# An antibody Fv against Lysobacter lysozyme

The starting design is an antibody Fv modelled against lysozyme from Lysobacter, with its heavy chain (HC) supplying most of the interface and its light chain (LC) the rest.

Target sequence: MLLLAAGLIRPWEGVRYTPYVDPVGVLTVCYGSTKNVDPNRKYTKAECQARLDADMREADAAVRRCVAREMPDGVRAALISLTFNVGPKPVCVGSPGKFARAGDWPNTCKSLELYKYAGGRVYRGLVLRRADERRVCEQGLR

Starting design: VH: QVQLVQSGAEVKKPGASVKVSCKASGYGVLKKVIHWVRQAPGQGLEYMGWILQKYGLINYAQKFQGRVTMTRDTSISTVYMEVRRLRSDDTAVYYCATLAPLSDVWGQGTLVTVSS VL: DIVMTQSPSSLSASVGDRVTITCRASQNVSNELHWYQHEPGKAPKLLIYAASSLQGGVTSRFSGSGSGTDFTLTISTLQPEDFATYYCLQAQTLIYTFGGGTKVDIK

Computed backbone of the complex, before any changes:
């Protein structure tokens, strides 16, 4: 399940071993990691993997806390990936969490597409990312 | 919405120092990197460096290393940029800015004039 | 620090002309190249980010292309309000670098 989430996250996040400032002005490194970033060093592959694992576990903890029920592996992986990208609010107080708490997996997966905005505008990269997450989300629903 | 408001124009003599302030307001501003940029009369935009308030992290462009000091006061969400041992070619408008595509905000600029 | 070489430094053009402005980076900056418009008395305004993405609220007369080291800003049909100085900005490294600027004078 975390491997399935990593498979969604890695291609969309990419990896940068040297710190950078992201499109909203936040100091970032590795697979989109923003905690305790030292701008004056290069990070190793192992350090970036450890940061990815920690950030995925944090996202999974938020998903488990806010949707306290068993769910299909693809649904859980998609919610982890969404939470990793945009934070826990969609799962904890938004439509994806609401549908997931009700066990409505089809609408859980469809609702991922709501999260395609940055700065009030639709971004093609977010549209494509949400579609990839929806595809994985829906795979286990047959 | 992020806003950046700068201190007013200053006139200084060569050899003095100047400290320009930039007050940031809005959601998450302590975690956003704030950049400093200047423009001398008849010249292009020149990048000076950046500061991150939350962690006190700072980087200077090579040209300004050793003469420029950036500081912050997180309690009033304000960053400062100081140029020491001013020369006439430090006469410029100094800007603070976010320089982020999804949050591109500039202060109004601060004219610093260095004349004898 | 990465050096950005922008050309031309100035140009004169008529309303309706197609204008192209180039930037060359001293090393690979991937697509982390942004274009700014700067009018006297105003703060710079972002036009194009990530080499080719149009900023919200910016007219589609502006477009950007390129990657790596060579980048182009194009104004398809020059208008009177496009009188300004244009700058590229690389943001690939933590220390950003502006190009020298291109002043566009409208005949």
């Amino acid at each position: 399940m975390l491997l399935l989430a990593a498979g969604l996250i890695r291609p969309w996040e990419g990896v940068r071993y040297t710190p950078y400032v992201d499109p909203v002005g936040v100091l970032t490194v590795c697979y989109g990691s923003t905690k305790n970033v030292d701008p004056n060093r290069k990070y190793t592959k192992a350090e970036c993997q450890a940061r990815l694992d920690a950030d995925m576990r944090e996202a999974d903890a938020a998903v488990r806390r806010c949707v306290a029920r068993e769910m299909p592996d693809g649904v859980r992986a998609a919610l982890i990936s969404l939470t990793f990208n945009v934070g826990p609010k969609p799962v904890c107080v938004g439509s994806p969490g609401k549908f997931a708490r009700a066990g409505d997996w089809p609408n859980t997966c469809k609702s991922l597409e709501l999260y395609k905005y940055a700065g009030g505008r639709v971004y093609r990269g977010l549209v494509l990312r949400r579609a990839d997450e929806r595809r994985v989300c829906e795979q286990g629903l047959r | 919405q992020v806003q950046l408001v700068q201190s007013g124009a200053e006139v200084k003599k060569p050899g003095a120092s100047v400290k320009v302030s930039c007050k940031a307001s809005g959601y998450g501003v302590l975690k956003k990197v704030i950049h400093w940029v200047r423009q001398a009369p008849g010249q292009g935009l020149e990048y000076m460096g950046w500061i991150l308030q939350k962690y006190g992290l700072i980087n200077y462009a090579q040209k300004f290393q050793g003469r420029v000091t950036m500081t912050r006061d997180t309690s009033i969400s304000t960053v400062y940029m100081e140029v020491r041992r001013l020369r006439s070619d430090d006469t410029a408008v100094y800007y603070c800015a976010t320089l982020a595509p999804l949050s591109d905000v500039w202060g109004q600029g601060t004219l610093v004039t260095v004349s004898s | 620090d990465i050096v950005m070489t922008q050309s031309p430094s100035s140009l004169s053009a008529s309303v309706g002309d197609r204008v192209t402005i180039t930037c060359r980076a001293s090393q690979n900056v991937s697509n982390e190249l942004h274009w700014y418009q700067h009018e006297p008395g105003k703060a710079p305004k972002l036009l194009i980010y990530a080499a080719s993405s149009l900023q919200g609220g910016v007219t589609s007369r502006f477009s950007g292309s390129g990657s790596g080291t060579d980048f182009t800003l194009t104004i398809s049909t020059l208008q009177p309000e496009d009188f300004a100085t244009y700058y590229c900005l690389q943001a690939q490294t933590l220390i950003y670098t502006f190009g020298g600027g291109t002043k566009v004078d409208i005949k």

Residues are numbered sequentially along each chain. In CDR-H1, HC Lys32 and Val33 hydrogen-bond to the target backbone at Val24 and Gly25, while CDR-H3 covers target Pro23 and Val24. CDR-H2 rests against target Leu27 and Pro39, and CDR-L3 reaches target Arg16, Pro19, Tyr20 and Pro39.

Every structure and effect reported here comes from computation, not measurement. Each candidate is built on and compared with the template, the best design so far.

## 1. LC Leu94 to Val

LC Leu94 to Val is predicted to bind much more weakly. The leucine lies against target Pro19, Tyr20 and Pro39, whereas the valine candidate has no reliable placement on the target. A shorter, β-branched side chain probably cannot span this nonpolar patch. Leucine stays.

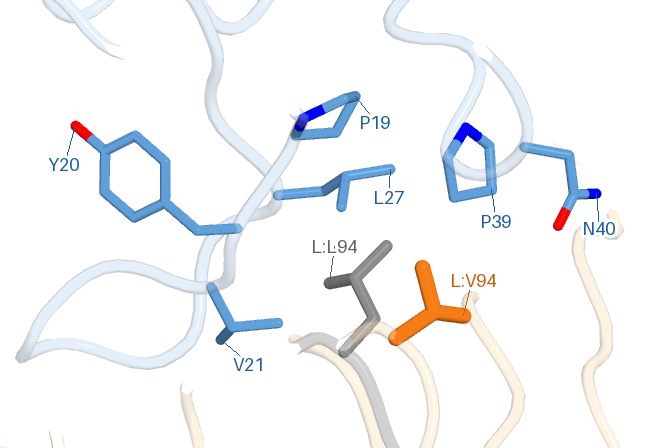
LC Leu94 to Val, with the old side chain gray, the new one orange, and target residues including Pro19, Tyr20 and Pro39 blue. Only one of the repeated predictions is pictured each time, with dashes for its possible hydrogen bonds; some don't hold up in repeat predictions, and the text doesn't count them.

## 2. HC Leu57 to Tyr, LC Gly56 to Arg, LC Leu94 to Asp

Together these mutations are expected to hurt, and none is kept. In the template, both leucines touch target Pro39 and LC Gly56 grazes target Arg121; the candidate's contacts are uncertain. Putting aspartate on a nonpolar patch or arginine near another arginine could be costly, but the effects cannot be separated.

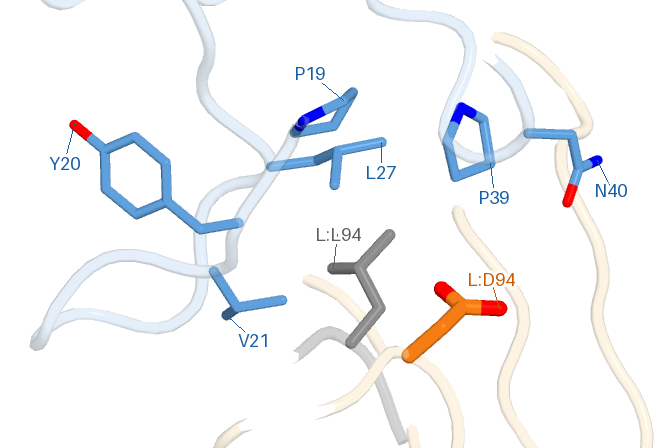
LC Leu94 to Asp beside target Pro19, Tyr20 and Pro39.

## 3. HC Ala100 to Pro

Proline at HC position 100 is computed to be strongly unfavorable. The alanine sits against target Val24, and its replacement leaves no dependable model of the complex. Proline lacks an amide hydrogen and restricts the backbone, so it may distort CDR-H3 here. The template is unchanged.

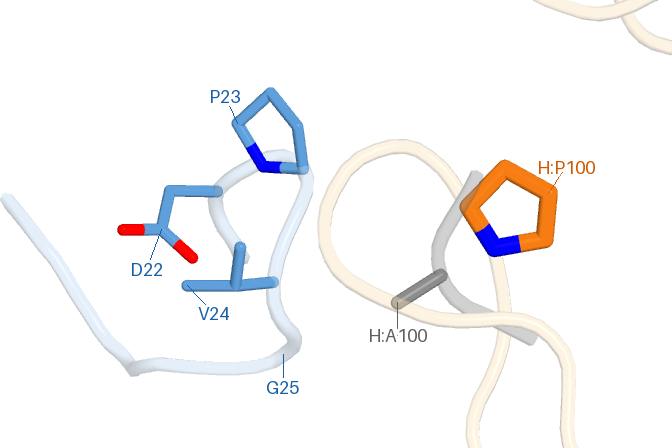
HC Ala100 to Pro, overlaid on the template's pose near target Pro23 and Val24.

## 4. HC Ala100 to Gly, HC Leu102 to Tyr, LC Glu32 to Lys

This combination is expected to reduce affinity sharply and is dropped. In the template, HC Ala100 meets target Val24, HC Leu102 contacts target Pro23, Val24 and Tyr123, and LC Glu32 brushes target Arg16. The candidate cannot be positioned with confidence. A looser loop, a buried hydroxyl and repulsion from target Arg16 are all possible causes.

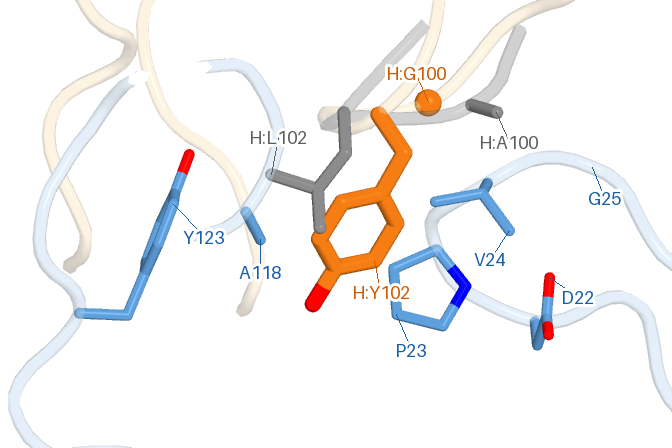
HC Leu102 to Tyr and Ala100 to Gly, overlaid on the template's pose near target Pro23, Val24 and Tyr123.

## 5. HC Lys54 to Glu

Reversing this CDR-H2 charge is expected to help. Neither residue contacts the target consistently, but neighboring HC Tyr55 now leans on target Asn36 and hydrogen-bonds to its backbone. The benefit appears indirect, perhaps through loop position or electrostatics. HC Glu54 enters the template.

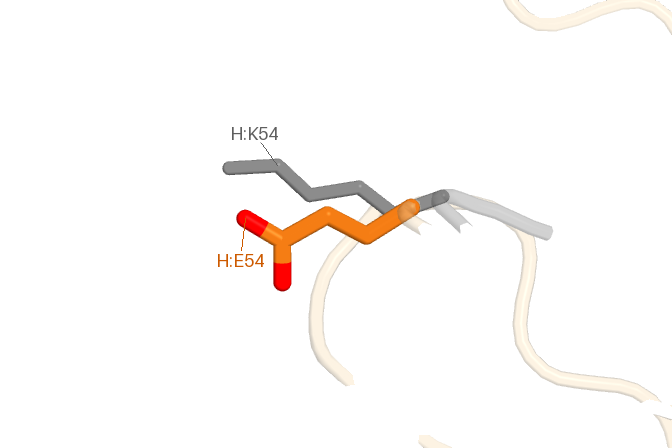
HC Lys54 to Glu, with no target residue close enough to draw.

## 6. HC Tyr55 to Arg

With arginine at HC position 55, the Fv is predicted to bind more tightly. Contact with target Asn36 persists, while the hydrogen bond moves from that residue's backbone to that of target Val37. A long, positively charged donor plausibly suits the backbone carbonyls here. The mutation is carried forward.

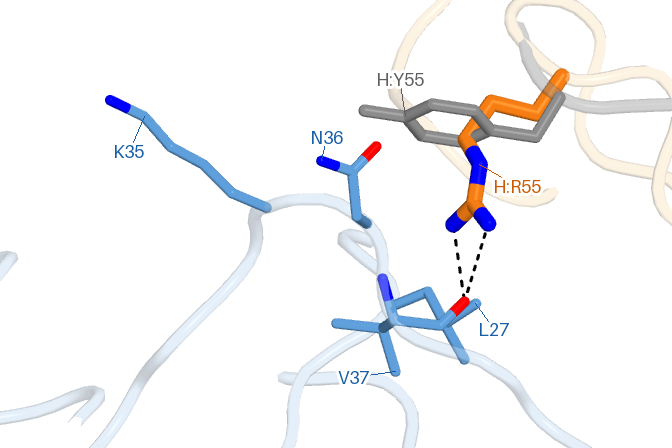
HC Tyr55 to Arg beside target Asn36 and Val37.

## 7. HC Arg55 to Gln

Glutamine in place of HC Arg55 is predicted to bind worse. The bond to target Val37 disappears, leaving only glancing contact with target Leu27, Asn36 and Val37. Glutamine can donate hydrogen bonds but may lack the necessary reach or charge. Arginine remains.

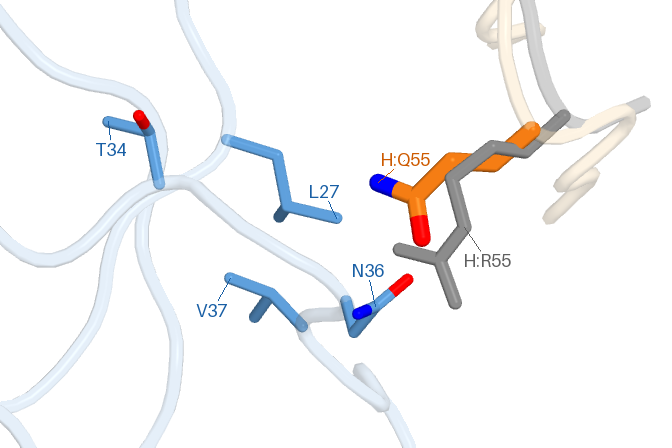
HC Arg55 to Gln near target Leu27, Asn36 and Val37.

## 8. HC Arg55 to Trp

Tryptophan here is computed to be unfavorable and is not adopted. It still rests on target Asn36 but makes no bond to Val37, and elsewhere LC Tyr49 loses contact with target Tyr123. Bulk apparently cannot replace a flexible, charged donor.

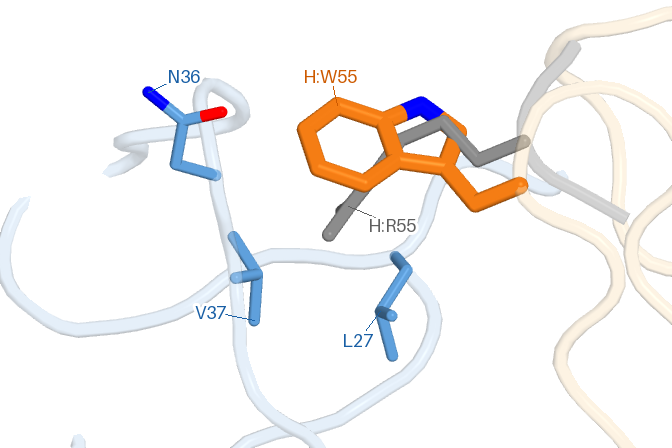
HC Arg55 to Trp near target Leu27, Asn36 and Val37.

## 9. HC Asn59 to Gln, LC Tyr49 to Phe

This pair is expected to enhance affinity and joins the template. HC Asn59 only skims the target, whereas glutamine, one methylene longer, hydrogen-bonds to target Asn40 and the Pro39 backbone. In the framework, LC Phe49 lacks the steady contact that tyrosine makes with target Tyr123. The new bonds are suggestive, but neither mutation is tested alone.

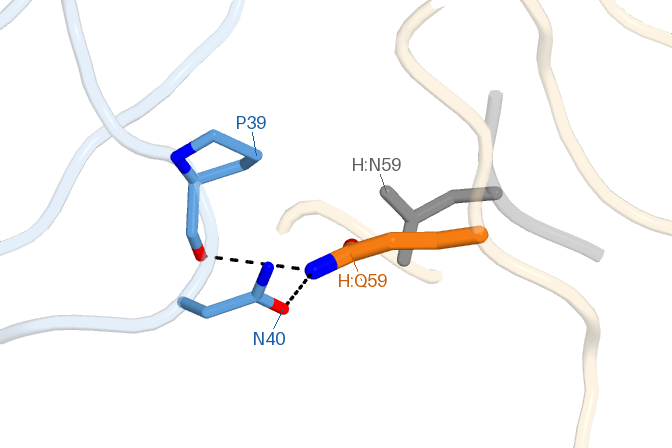
HC Asn59 to Gln beside target Pro39 and Asn40.

## 10. HC Leu102 to Phe, HC Ser103 to Pro, LC Gln92 to Trp

The candidate is predicted to bind better and becomes the template. HC Phe102 keeps leucine's contacts, including the backbone bond to target Pro23, and its larger ring extends to target Ala118 and Gly119. HC Pro103 gives up serine's faint contact with target Pro23 and Val24. LC Trp92 retains a backbone bond to target Arg16 and adds packing against it.

Elsewhere, the LC Leu54 backbone gains hydrogen bonds to target Arg121 and Tyr123, while HC Ala100 leaves target Val24. Broader coverage of the target's Ala118 to Tyr123 loop may explain the gain, though no single mutation can be credited.

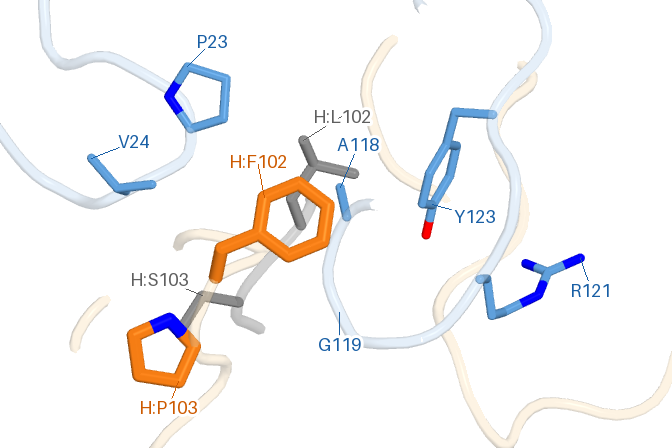
HC Leu102 to Phe and Ser103 to Pro near target Pro23, Val24, Ala118, Gly119 and Tyr123.

## 11. HC Arg55 to Lys

Lysine is computed to be neutral, so the template keeps HC Arg55. A hydrogen bond to target Asn36 replaces arginine's packing there and its bond to Val37. Across the residues tried, a long cationic side chain seems more important than the exact bonding partner.

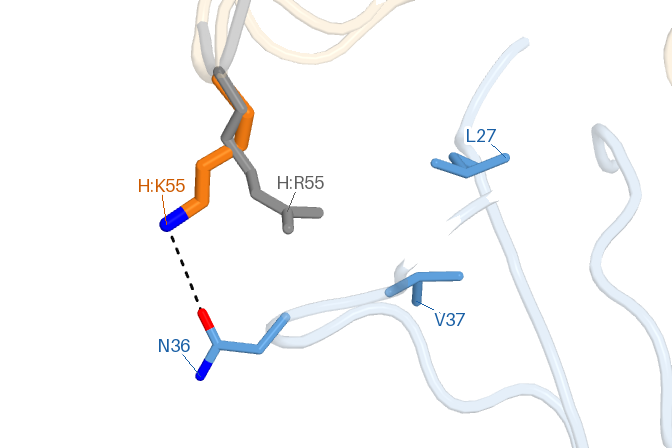
HC Arg55 to Lys beside target Asn36 and Val37.

## 12. LC Trp92 to Phe

Predicted affinity is essentially unchanged with LC Phe92. Both the backbone bond and the packing against target Arg16 survive, suggesting that a smaller ring suffices. Tryptophan is retained.

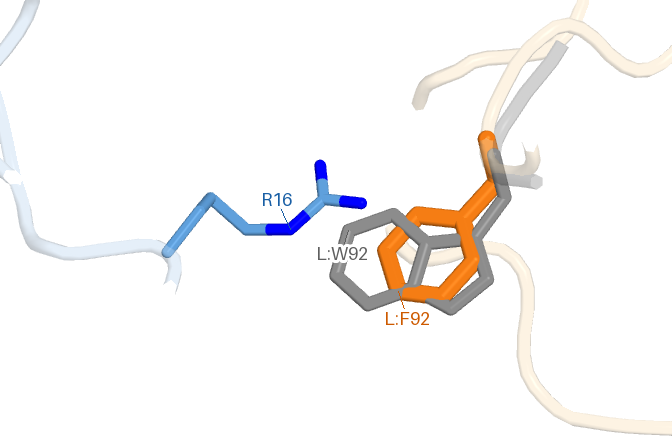
LC Trp92 to Phe beside target Arg16.

## 13. LC Trp92 to Gly

Removing this side chain is expected to make little difference, and the template stands. Glycine loses the bond and packing with target Arg16, but LC Glu32 forms a salt bridge to that arginine, which may compensate.

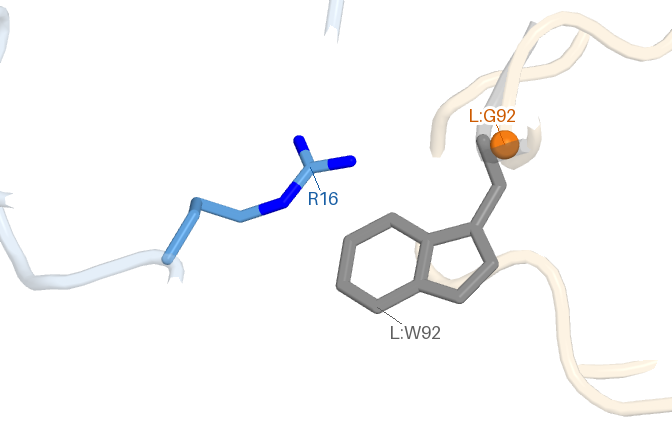
LC Trp92 to Gly beside target Arg16.

## 14. HC Lys31 to Ile

The isoleucine candidate is predicted to bind about as well as the template and is not kept. Either residue makes only marginal contact with target Gly25 and Val26, consistent with a tolerant position at the interface edge.

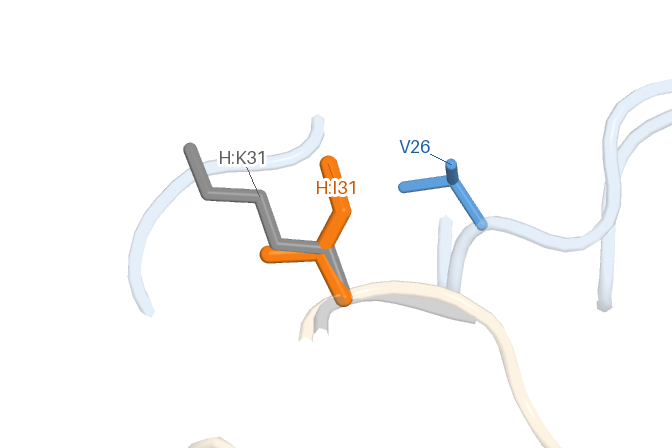
HC Lys31 to Ile near target Val26.

## 15. HC Gln59 to Asn, HC Asp104 to Asn, LC Trp92 to Tyr

These mutations are computed to be neutral overall, leaving the template in place. HC Asn59 loses the bonds to target Pro39 and Asn40, HC position 104 has no steady contact either way, and LC Tyr92 engages target Arg16 as tryptophan does. Either the glutamine's bonds contribute little or the other mutations offset their loss.

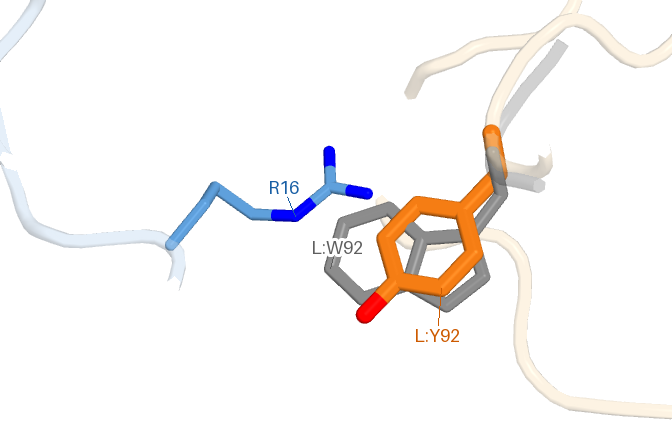
LC Trp92 to Tyr beside target Arg16.

## 16. HC Gln59 to Asn, LC Phe49 to Tyr, LC Trp92 to Tyr

This set is expected to reduce affinity and is discarded. HC Asn59 again forfeits its bonds, while LC Tyr92 preserves the contacts with target Arg16. LC Phe49 touches target Tyr123 in the current template, as does its replacement, but the LC Leu54 backbone bond to Tyr123 is lost. Comparison with candidate 15 suggests that the LC Tyr49 hydroxyl interferes, although the two also differ at HC position 104.

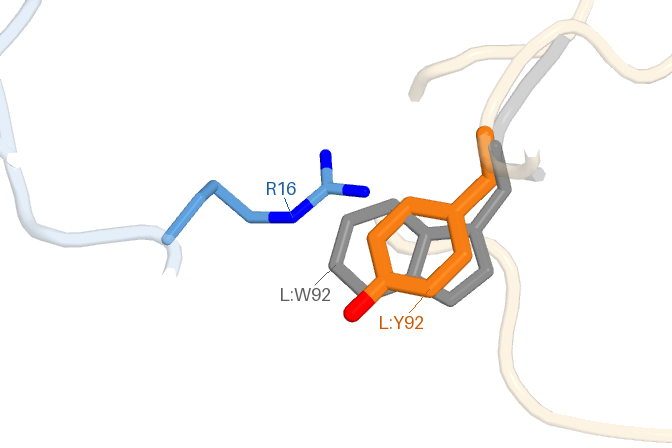
LC Trp92 to Tyr in this candidate, with target Arg16.

## The final design and what the target wants

Candidate 10 is the best overall and is predicted to bind far more tightly than the starting design, with a confidently modelled interface. It carries HC Glu54, Arg55, Gln59, Phe102 and Pro103, with LC Phe49 and Trp92.

Final design: VH: QVQLVQSGAEVKKPGASVKVSCKASGYGVLKKVIHWVRQAPGQGLEYMGWILQERGLIQYAQKFQGRVTMTRDTSISTVYMEVRRLRSDDTAVYYCATLAPFPDVWGQGTLVTVSS VL: DIVMTQSPSSLSASVGDRVTITCRASQNVSNELHWYQHEPGKAPKLLIFAASSLQGGVTSRFSGSGSGTDFTLTISTLQPEDFATYYCLQAWTLIYTFGGGTKVDIK

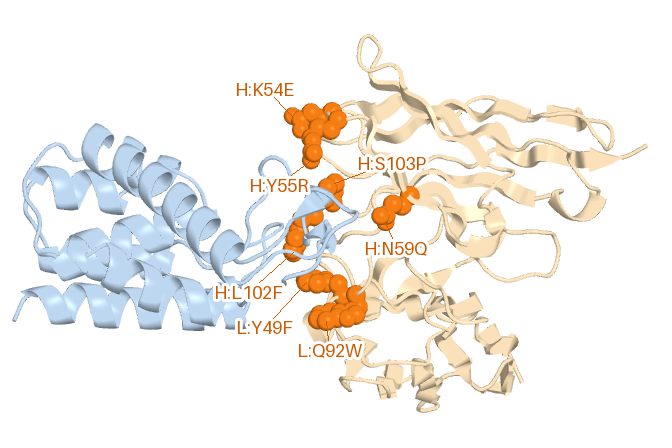
The final complex, with the target pale blue, the binder pale orange and side chains that differ from the start as orange spheres.

The predictions favor nonpolar coverage of the target's Pro19 to Leu27 segment and Pro39. HC Val33, Trp50, Leu52, Leu57, Pro101 and Phe102 supply it together with LC Leu94, supported by hydrogen bonds to the target backbone from Pro23 to Gly25. HC Phe102 and LC Phe49 and Leu54 extend the interface to the loop around target Tyr123.

At the polar rim, they favor arginine or lysine at HC position 55, with glutamate beside it at 54. HC Gln59 reaches target Asn40, though its own contribution is unresolved. LC position 92 accepts aromatics or glycine, and HC position 31 accepts lysine or isoleucine.

The predictions argue against valine at LC position 94, proline at HC position 100 and the uncharged residues tried at HC position 55. Aspartate at LC position 94 and positive charges facing target Arg16 or Arg121 are also suspect, but that evidence comes only from combined mutations.